Fitting a nanobody to a helix of Perkinsus cofilin

The site on Perkinsus cofilin, an actin-binding protein, posed a mixed chemical problem. Along one helix and its neighboring loops, greasy valine and methionine side chains lay beside positively charged lysines, so a binder had to cover nonpolar surface without stranding charges away from water. All structures and outcomes here, including every statement about binding, came from computed predictions rather than measurements.

Target sequence: MACSGVVADGDCIVSYNNLKLKHDKRYIIYAFTPDNKRIVIESEGTKDKTYDDFKQALLASHEPRYAVVDFEFEHDESGAKQEKVLFIFWSPDTAPVKRKMLFASSKDAIRKPLDGVYQEIQCNDEGDLLFEEIKKKVQK

Starting nanobody (VHH) sequence: QLQLVESGGGLVQAGGSLRLSCTASGSTSVMGWFRQGPGKEREFVAYIDVDSGGTYYADSVKGRFTISRDNAKNTLYLQMNSLKSEDTAVYYCAAADERISHELVWGKGTRVTVSS

Predicted complex (target, then binder):
């Protein structure tokens, strides 16, 4: 198993488990260290953050990111409030190709240890991140 | 305009080897391989940074596959050893020259079938 300097730092997984089990955060955004050797937590949103806060945080760098989000919505047919833990692979079409390739090649290092993710969604432009577009994919 | 032509696919028994080639018709700064297995989404396999020579691999192929490039021929290779049935897929070459565009250009693919 890789240590903290290889692929994903251990606290990436610990923070995710807290989000999943304790519902203590709205989102976690992951990025590489500057030397491209480790995946680390870039930022976290507290539970009072909205989906739009998450979206704006994700868009800010104009580069690829991995993220998990506690996605809250009302089901269209039932009206029931639901929360689903989603893994978002943000790979904007406008990002440098080498950055997109680095993130694509490294995704399993962060995605595989995250047990219990409801759905993984790849997003390539802001339209893919719109609340209603995500909701459509999650509701089926 | 950048164009990519793959070759080298075929039928091979598990444990065997196969070498894929991809010739580019223009300048590149990054070249790589992706694959799409039956009923699966396209997934990353390996890439090379043309300028630095750095190579990168998906965990599922690390140690078994080797990516390399012949600069004089503008040709990318994927040497696939110790093949497994899960390596069965259409393999796609992808490339870009970031000085021109951030968009990847894709080849039409070459089929690899690994039989038990």
């Amino acid at each position: 198993m890789a240590c903290s300097g290889v692929v994903a730092d251990g606290d990436c997984i610990v923070s995710y488990n807290n989000l999943k089990l304790k519902h203590d955060k709205r989102y976690i955004i992951y990025a590489f260290t500057p030397d491209n050797k480790r995946i680390v937590i870039e930022s976290e949103g507290t539970k009072d953050k909205t989906y739009d806060d998450f979206k704006q945080a994700l868009l800010a760098s104009h580069e690829p990111r991995y993220a998990v989000v506690d996605f809250e919505f009302e089901h269209d047919e039932s009206g029931a409030k639901q929360e689903k833990v989603l893994f978002i692979f943000w790979s904007p079409d406008t990002a440098p190709v080498k950055r997109k390739m680095l993130f694509a090649s490294s995704k399993d290092a962060i995605r595989k240890p995250l047990d219990g993710v409801y759905q993984e969604i790849q997003c390539n432009d802001e339209g893919d991140l719109l609340f209603e577009e995500i909701k459509k994919k999650v509701q089926k | 305009q950048l164009q990519l032509v793959e070759s080298g696919g075929g039928l091979v028994q598990a444990g065997g080897s196969l070498r894929l080639s991809c010739t580019a018709s223009g300048s590149t700064s990054v070249m790589g391989w992706f694959r799409q297995g039956p009923g699966k989404e396209r997934e990353f396999v390996a890439y090379i940074d043309v300028d630095s020579g750095g190579t990168y691999y998906a965990d599922s192929v690390k140690g078994r596959f080797t990516i390399s490039r012949d600069n004089a021929k503008n040709t990318l290779y994927l040497q696939m050893n110790s093949l497994k049935s899960e390596d069965t897929a259409v393999y796609y070459c992808a490339a870009a020259d970031e000085r021109i565009s951030h968009e990847l250009v894709w080849g039409k693919g070459t089929r690899v079938t690994v039989s038990s």

Numbering runs sequentially along each chain, not by an antibody scheme. Residues belong to the nanobody unless marked as the target's.

The first variant made Gly32→Thr + Ala96→Tyr + His102→Asp in the starting design. Gly32 had grazed target Met101, Ala96 had rested on target Val97, and His102 had lain against target Pro96 while its backbone hydrogen-bonded to target Lys100. The variant came out far behind in the prediction. It could not be placed reliably on the target, so crowding by the larger side chains was only a possible explanation.

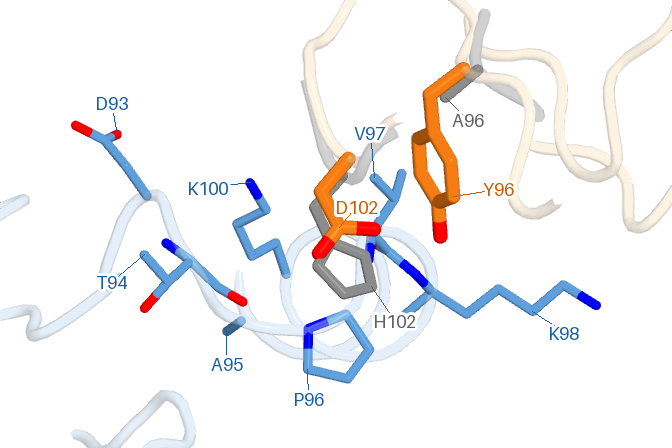
His102→Asp and Ala96→Tyr laid onto the earlier pose near target Pro96, Val97 and Lys100, with old side chains gray, new ones orange and target residues blue. Throughout, dashed lines are the polar contacts of just the one model drawn; the description keeps to bonds found in a majority of the models.

Val30→Trp + Tyr47→Arg + His102→Asp also began from the starting design. Val30 had covered target Val97 and Met101, Tyr47 had met the same methionine, and His102 had touched target Pro96 and Lys100. Together these mutations were expected to hurt badly. No dependable pose emerged, though added bulk and charge plausibly suited the nonpolar patch poorly.

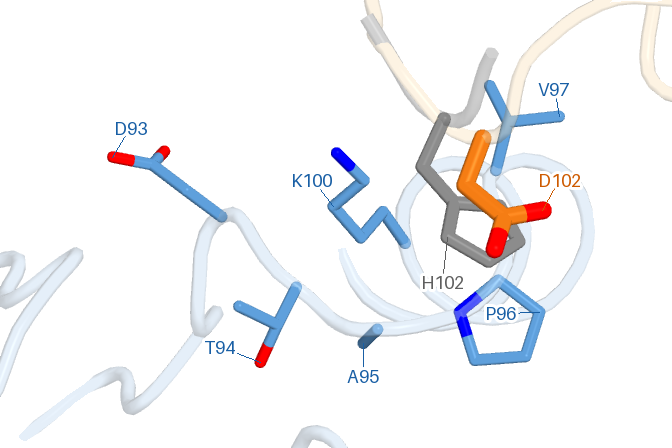
His102→Asp near target Pro96, Val97 and Lys100.

Ala96→Gly, made alone, removed the methyl group that had rested on target Val97. The prediction put it far ahead, and it became the best design so far. Gly96 only brushed that valine, but His102 gained a hydrogen bond to the backbone of target Thr94, and Phe34 replaced Phe44 against target Ala104. Losing the methyl probably let the surfaces settle together more comfortably.

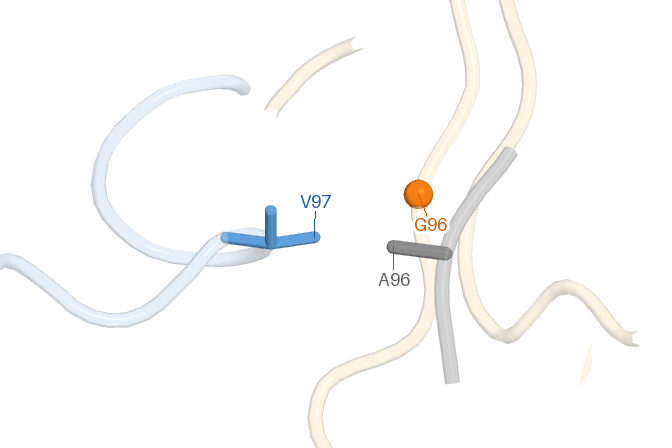
Ala96→Gly beside target Val97.

With Gly96 carried forward, Glu98→Val replaced a side chain that had lain along target Pro96, Val97 and Lys98 and hydrogen-bonded to the backbone of the latter two. This variant fell behind in the prediction. Val98 kept only a faint contact with target Val97. A carboxylate can accept hydrogen bonds from the exposed amides at the start of a helix, and valine's inability to do so was the likely cost.

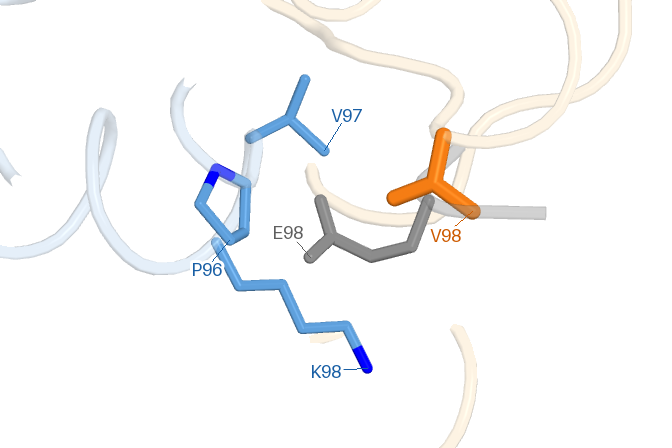
Glu98→Val beside target Pro96, Val97 and Lys98.

Next came Ser29→Glu + Asp51→Arg + Leu104→Val. Ser29 had skimmed target Val97 and Lys98, Asp51 had formed a salt bridge with that lysine, and Leu104 had leaned on target Val97 and Lys100. The predicted result was a large setback. Glu29 made its own salt bridge to target Lys98, but Arg51 found no stable partner and Val104 reached only target Val97. Val30 also lost its packing against target Lys98, and Glu98 its hydrogen bond there. The new charge pair apparently could not offset these losses.

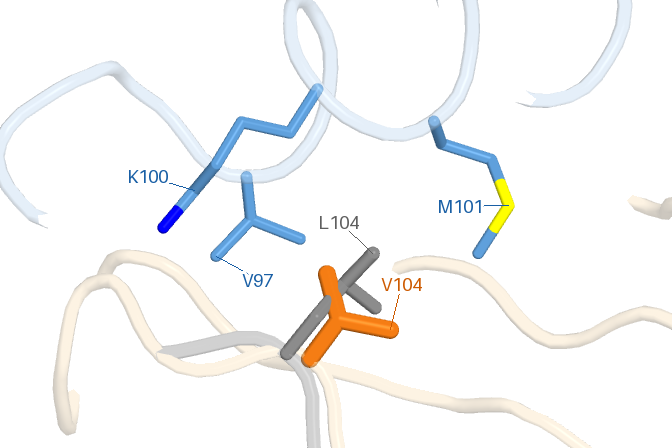
Leu104→Val near target Val97, Lys100 and Met101.

Gly96→Leu put a branched side chain where glycine had just reached target Val97. It came out far behind the best design so far, and the modelling gave no trustworthy complex. Although leucine and valine are chemically compatible, there was probably no room for them to pack here.

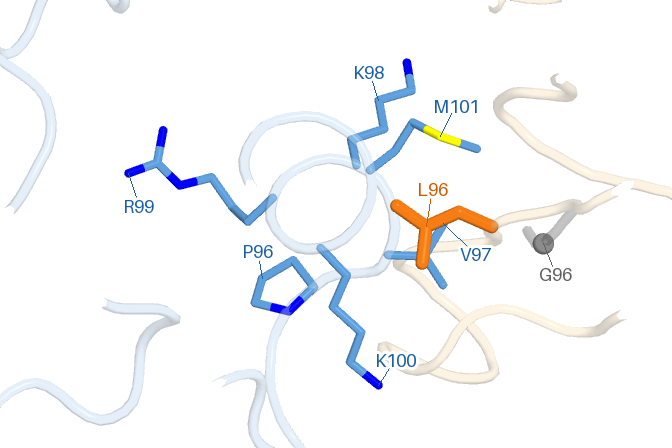
Gly96→Leu laid onto the earlier pose, with target Pro96 through Met101.

Another variant combined Tyr47→Ile + Thr55→Trp + His102→Leu. Tyr47 had covered target Met101 and Ser105, Thr55 had lacked a steady partner, and His102 had engaged target Thr94, Ala95 and Lys100. The combination was expected to hurt. Trp55 made backbone-to-backbone hydrogen bonds with target Met1 and Cys3, but Ile47 lost target Ser105, and Leu102 lost target Ala95 and the hydrogen bond to target Thr94. Glu98 also slipped off target Pro96. Gains at the edge seemingly did not repay losses nearer the center.

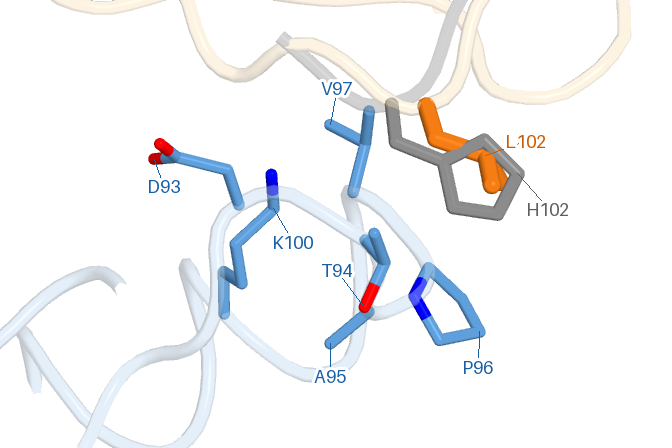
His102→Leu near target Thr94, Ala95 and Lys100.

Ser52→Asp + His102→Asn + Glu103→Lys changed the same histidine, along with Ser52, which had no lasting contact, and Glu103, which had grazed target Val97 and Lys100. The prediction was about level, and the mutations were not kept. Asn102 reproduced the histidine's contacts, including the hydrogen bond to target Thr94, suggesting that another polar donor could serve. Asp52 and Lys103 stayed peripheral, while Glu98 lost its packing against target Pro96.

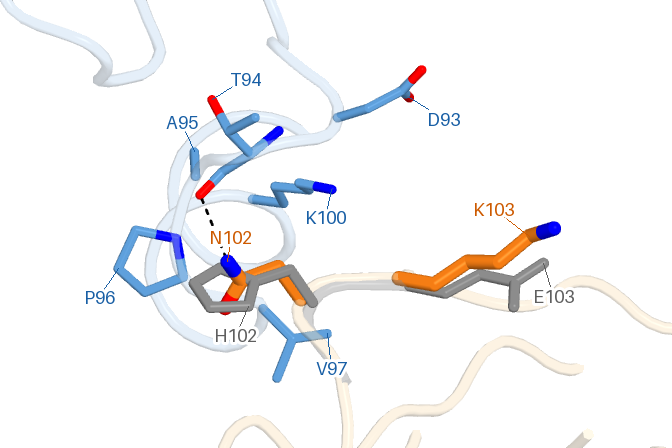
His102→Asn and Glu103→Lys near target Thr94, Ala95, Val97 and Lys100.

Gly96→Tyr placed an aromatic ring at the glycine's light contact with target Val97. This left the variant far behind in the prediction, without a credible pose. With alanine, leucine and tyrosine all trailing glycine, a shortage of space was the simplest reading.

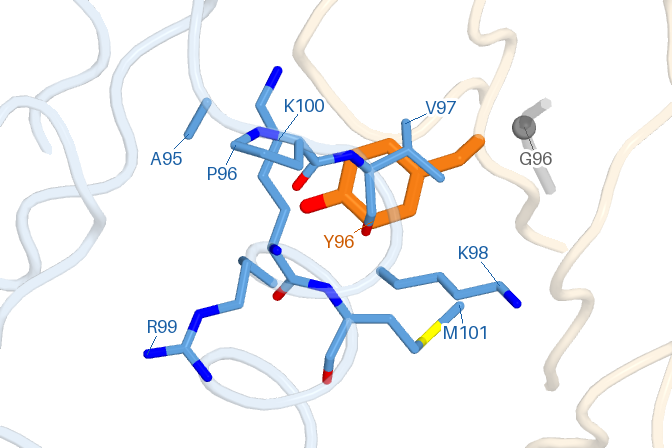
Gly96→Tyr laid onto the earlier pose, with target Ala95 through Met101.

Thr55→Phe enlarged a residue that had made no consistent contact with the target. It made essentially no predicted difference, so threonine stayed. Phe55 did lie against target Met1, but a contact with a probably mobile chain end may have been worth little.

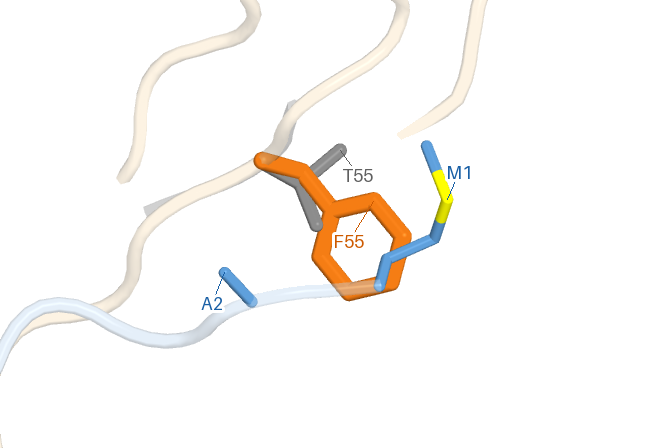
Thr55→Phe beside target Met1 and Ala2.

Asp51→Ile exchanged a salt-bridge partner of target Lys98 for a hydrocarbon side chain. The mutation was expected to hurt. Ile51 held no steady contact, and Val30 lost its packing against the lysine as well. The negative charge thus appeared useful, consistent with the earlier variant containing Arg51.

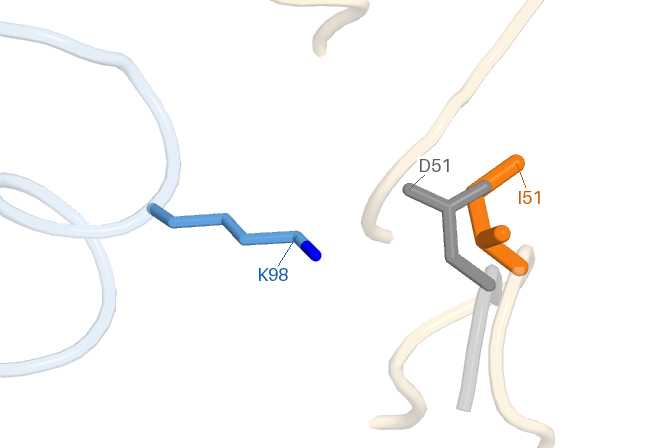
Asp51→Ile beside target Lys98.

Met31→Leu + Ala94→Tyr + Asp97→Ser altered lightly engaged positions: Met31 and Ala94 had skimmed target Met101, and Asp97 target Val97. This variant came out ahead in the prediction and became the best design so far, with all three mutations carried forward. Leu31 and Ser97 remained marginal, whereas Tyr94 packed against target Met101. Elsewhere Ala58 met target Met1 and Asp59 met target Ser4, while Val30 left target Lys98. Fuller burial of target Met101 was a plausible reason, although no variant isolated the tyrosine.

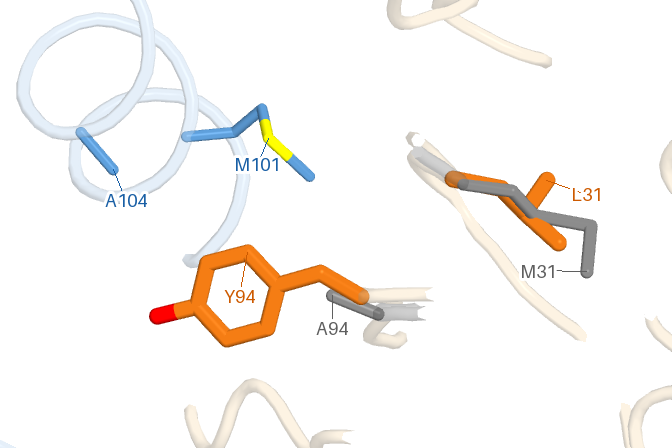
Ala94→Tyr and Met31→Leu near target Met101 and Ala104.

On that new background, Asp49→Gly removed a side chain that had both packed against target Lys98 and paired with its charge. The prediction placed it far behind and yielded no reliable pose. Asp51 was still present, so the two aspartates did not seem to be redundant.

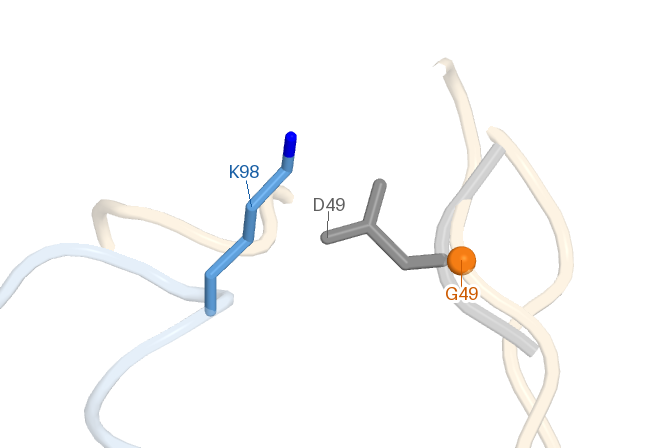
Asp49→Gly laid onto the earlier pose beside target Lys98.

Val30→Leu + Gly32→Thr + Asp49→Trp enlarged three residues. Val30 had sat on target Val97 and Met101, Gly32 had brushed that methionine, and Asp49 had paired with target Lys98. A heavy loss was predicted. With no convincing complex to inspect, the cause stayed uncertain, though removing the aspartate or crowding the helix could each have contributed.

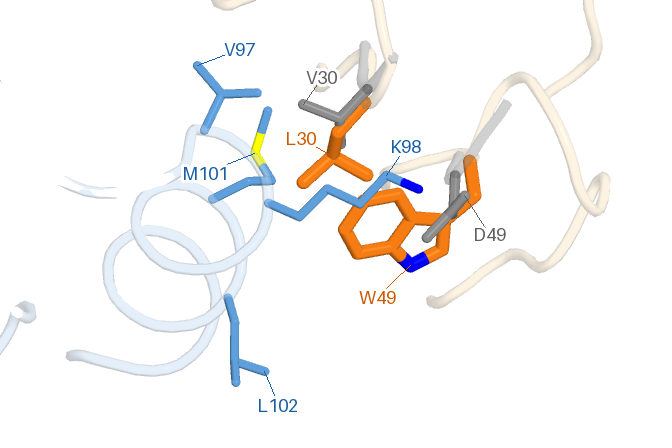
Val30→Leu and Asp49→Trp laid onto the earlier pose near target Val97, Lys98 and Met101.

In Tyr94→Ala + Glu98→Asp + His102→Asn, the tyrosine had covered target Met101, the glutamate had bonded to the backbone of target Val97 and Lys98, and the histidine had touched target Thr94 and Lys100. The variant trailed by a wide predicted margin. Ala94 lost the methionine, and the shorter Asp98 held only target Val97. Phe44, Ala58 and Leu104 also lost contacts. Asn102 hydrogen-bonded to target Thr94 and had seemed tolerated before, so the other two mutations were the likelier causes.

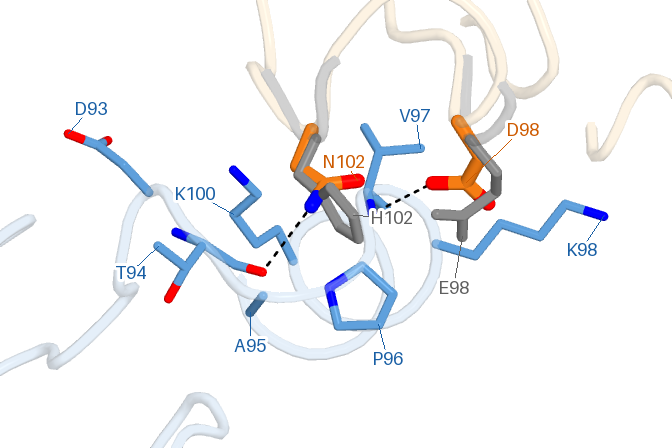
His102→Asn and Glu98→Asp near target Thr94, Val97, Lys98 and Lys100.

Tyr47→Arg + Ser97→Arg + Ser101→Gln replaced the ring lying on target Met101 and Ser105 and two serines at the fringe of target Val97. These mutations were expected to hurt greatly, and no pose could be assigned with confidence. Added positive charge may have been unwelcome near the target's lysines, but the individual effects could not be separated.

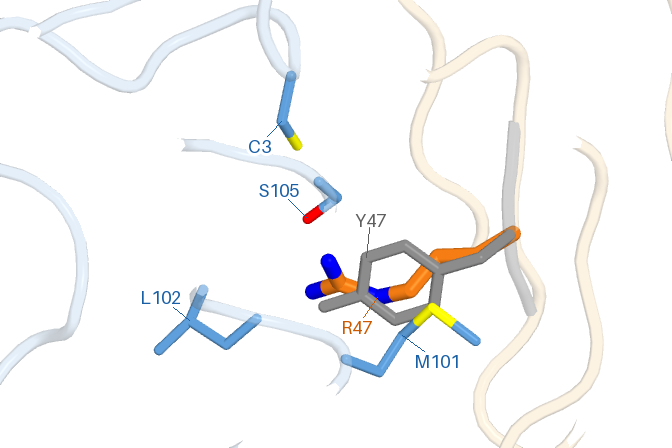
Tyr47→Arg laid onto the earlier pose near target Cys3, Met101, Leu102 and Ser105.

The best design overall carried Met31→Leu + Ala94→Tyr + Ala96→Gly + Asp97→Ser. It came out far ahead of the start in the prediction, with a confidently modelled interface.

Final sequence: QLQLVESGGGLVQAGGSLRLSCTASGSTSVLGWFRQGPGKEREFVAYIDVDSGGTYYADSVKGRFTISRDNAKNTLYLQMNSLKSEDTAVYYCYAGSERISHELVWGKGTRVTVSS

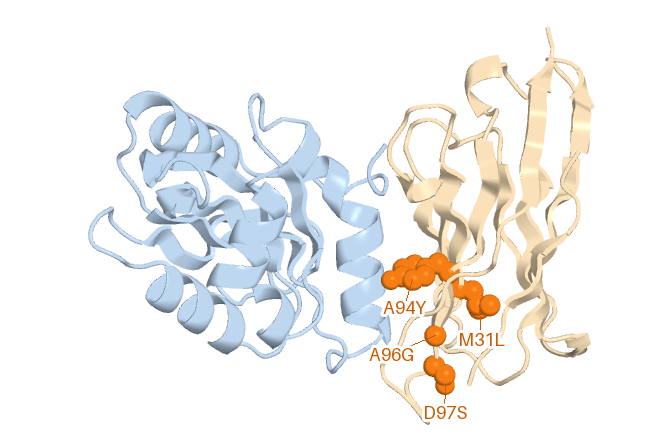
The whole final complex, with the target pale blue, the binder pale orange and side chains that differ from the start as orange spheres.

The predictions favored a nonpolar cradle around target Val97 and Met101, built from aliphatic Val30 and Leu104 and aromatic Phe34, Tyr47 and Tyr94, with glycine at binder position 96 apparently leaving room for the helix. Around it they favored Asp49 and Asp51 paired with target Lys98, a glutamate at binder position 98 long enough to reach the backbone at the helix start, and histidine or asparagine at binder position 102 beside target Thr94. Binder residues from Tyr56 to Lys62 lined the target's amino terminus, although an extra aromatic contact there brought no clear predicted gain. The changes to avoid were any side chain at binder position 96 and the loss of the acids at positions 49, 51 and 98. Less certainly, since they appeared only in combinations, the predictions also disfavored extra bulk at binder positions 30 and 32 and arginines facing this lysine-bearing helix.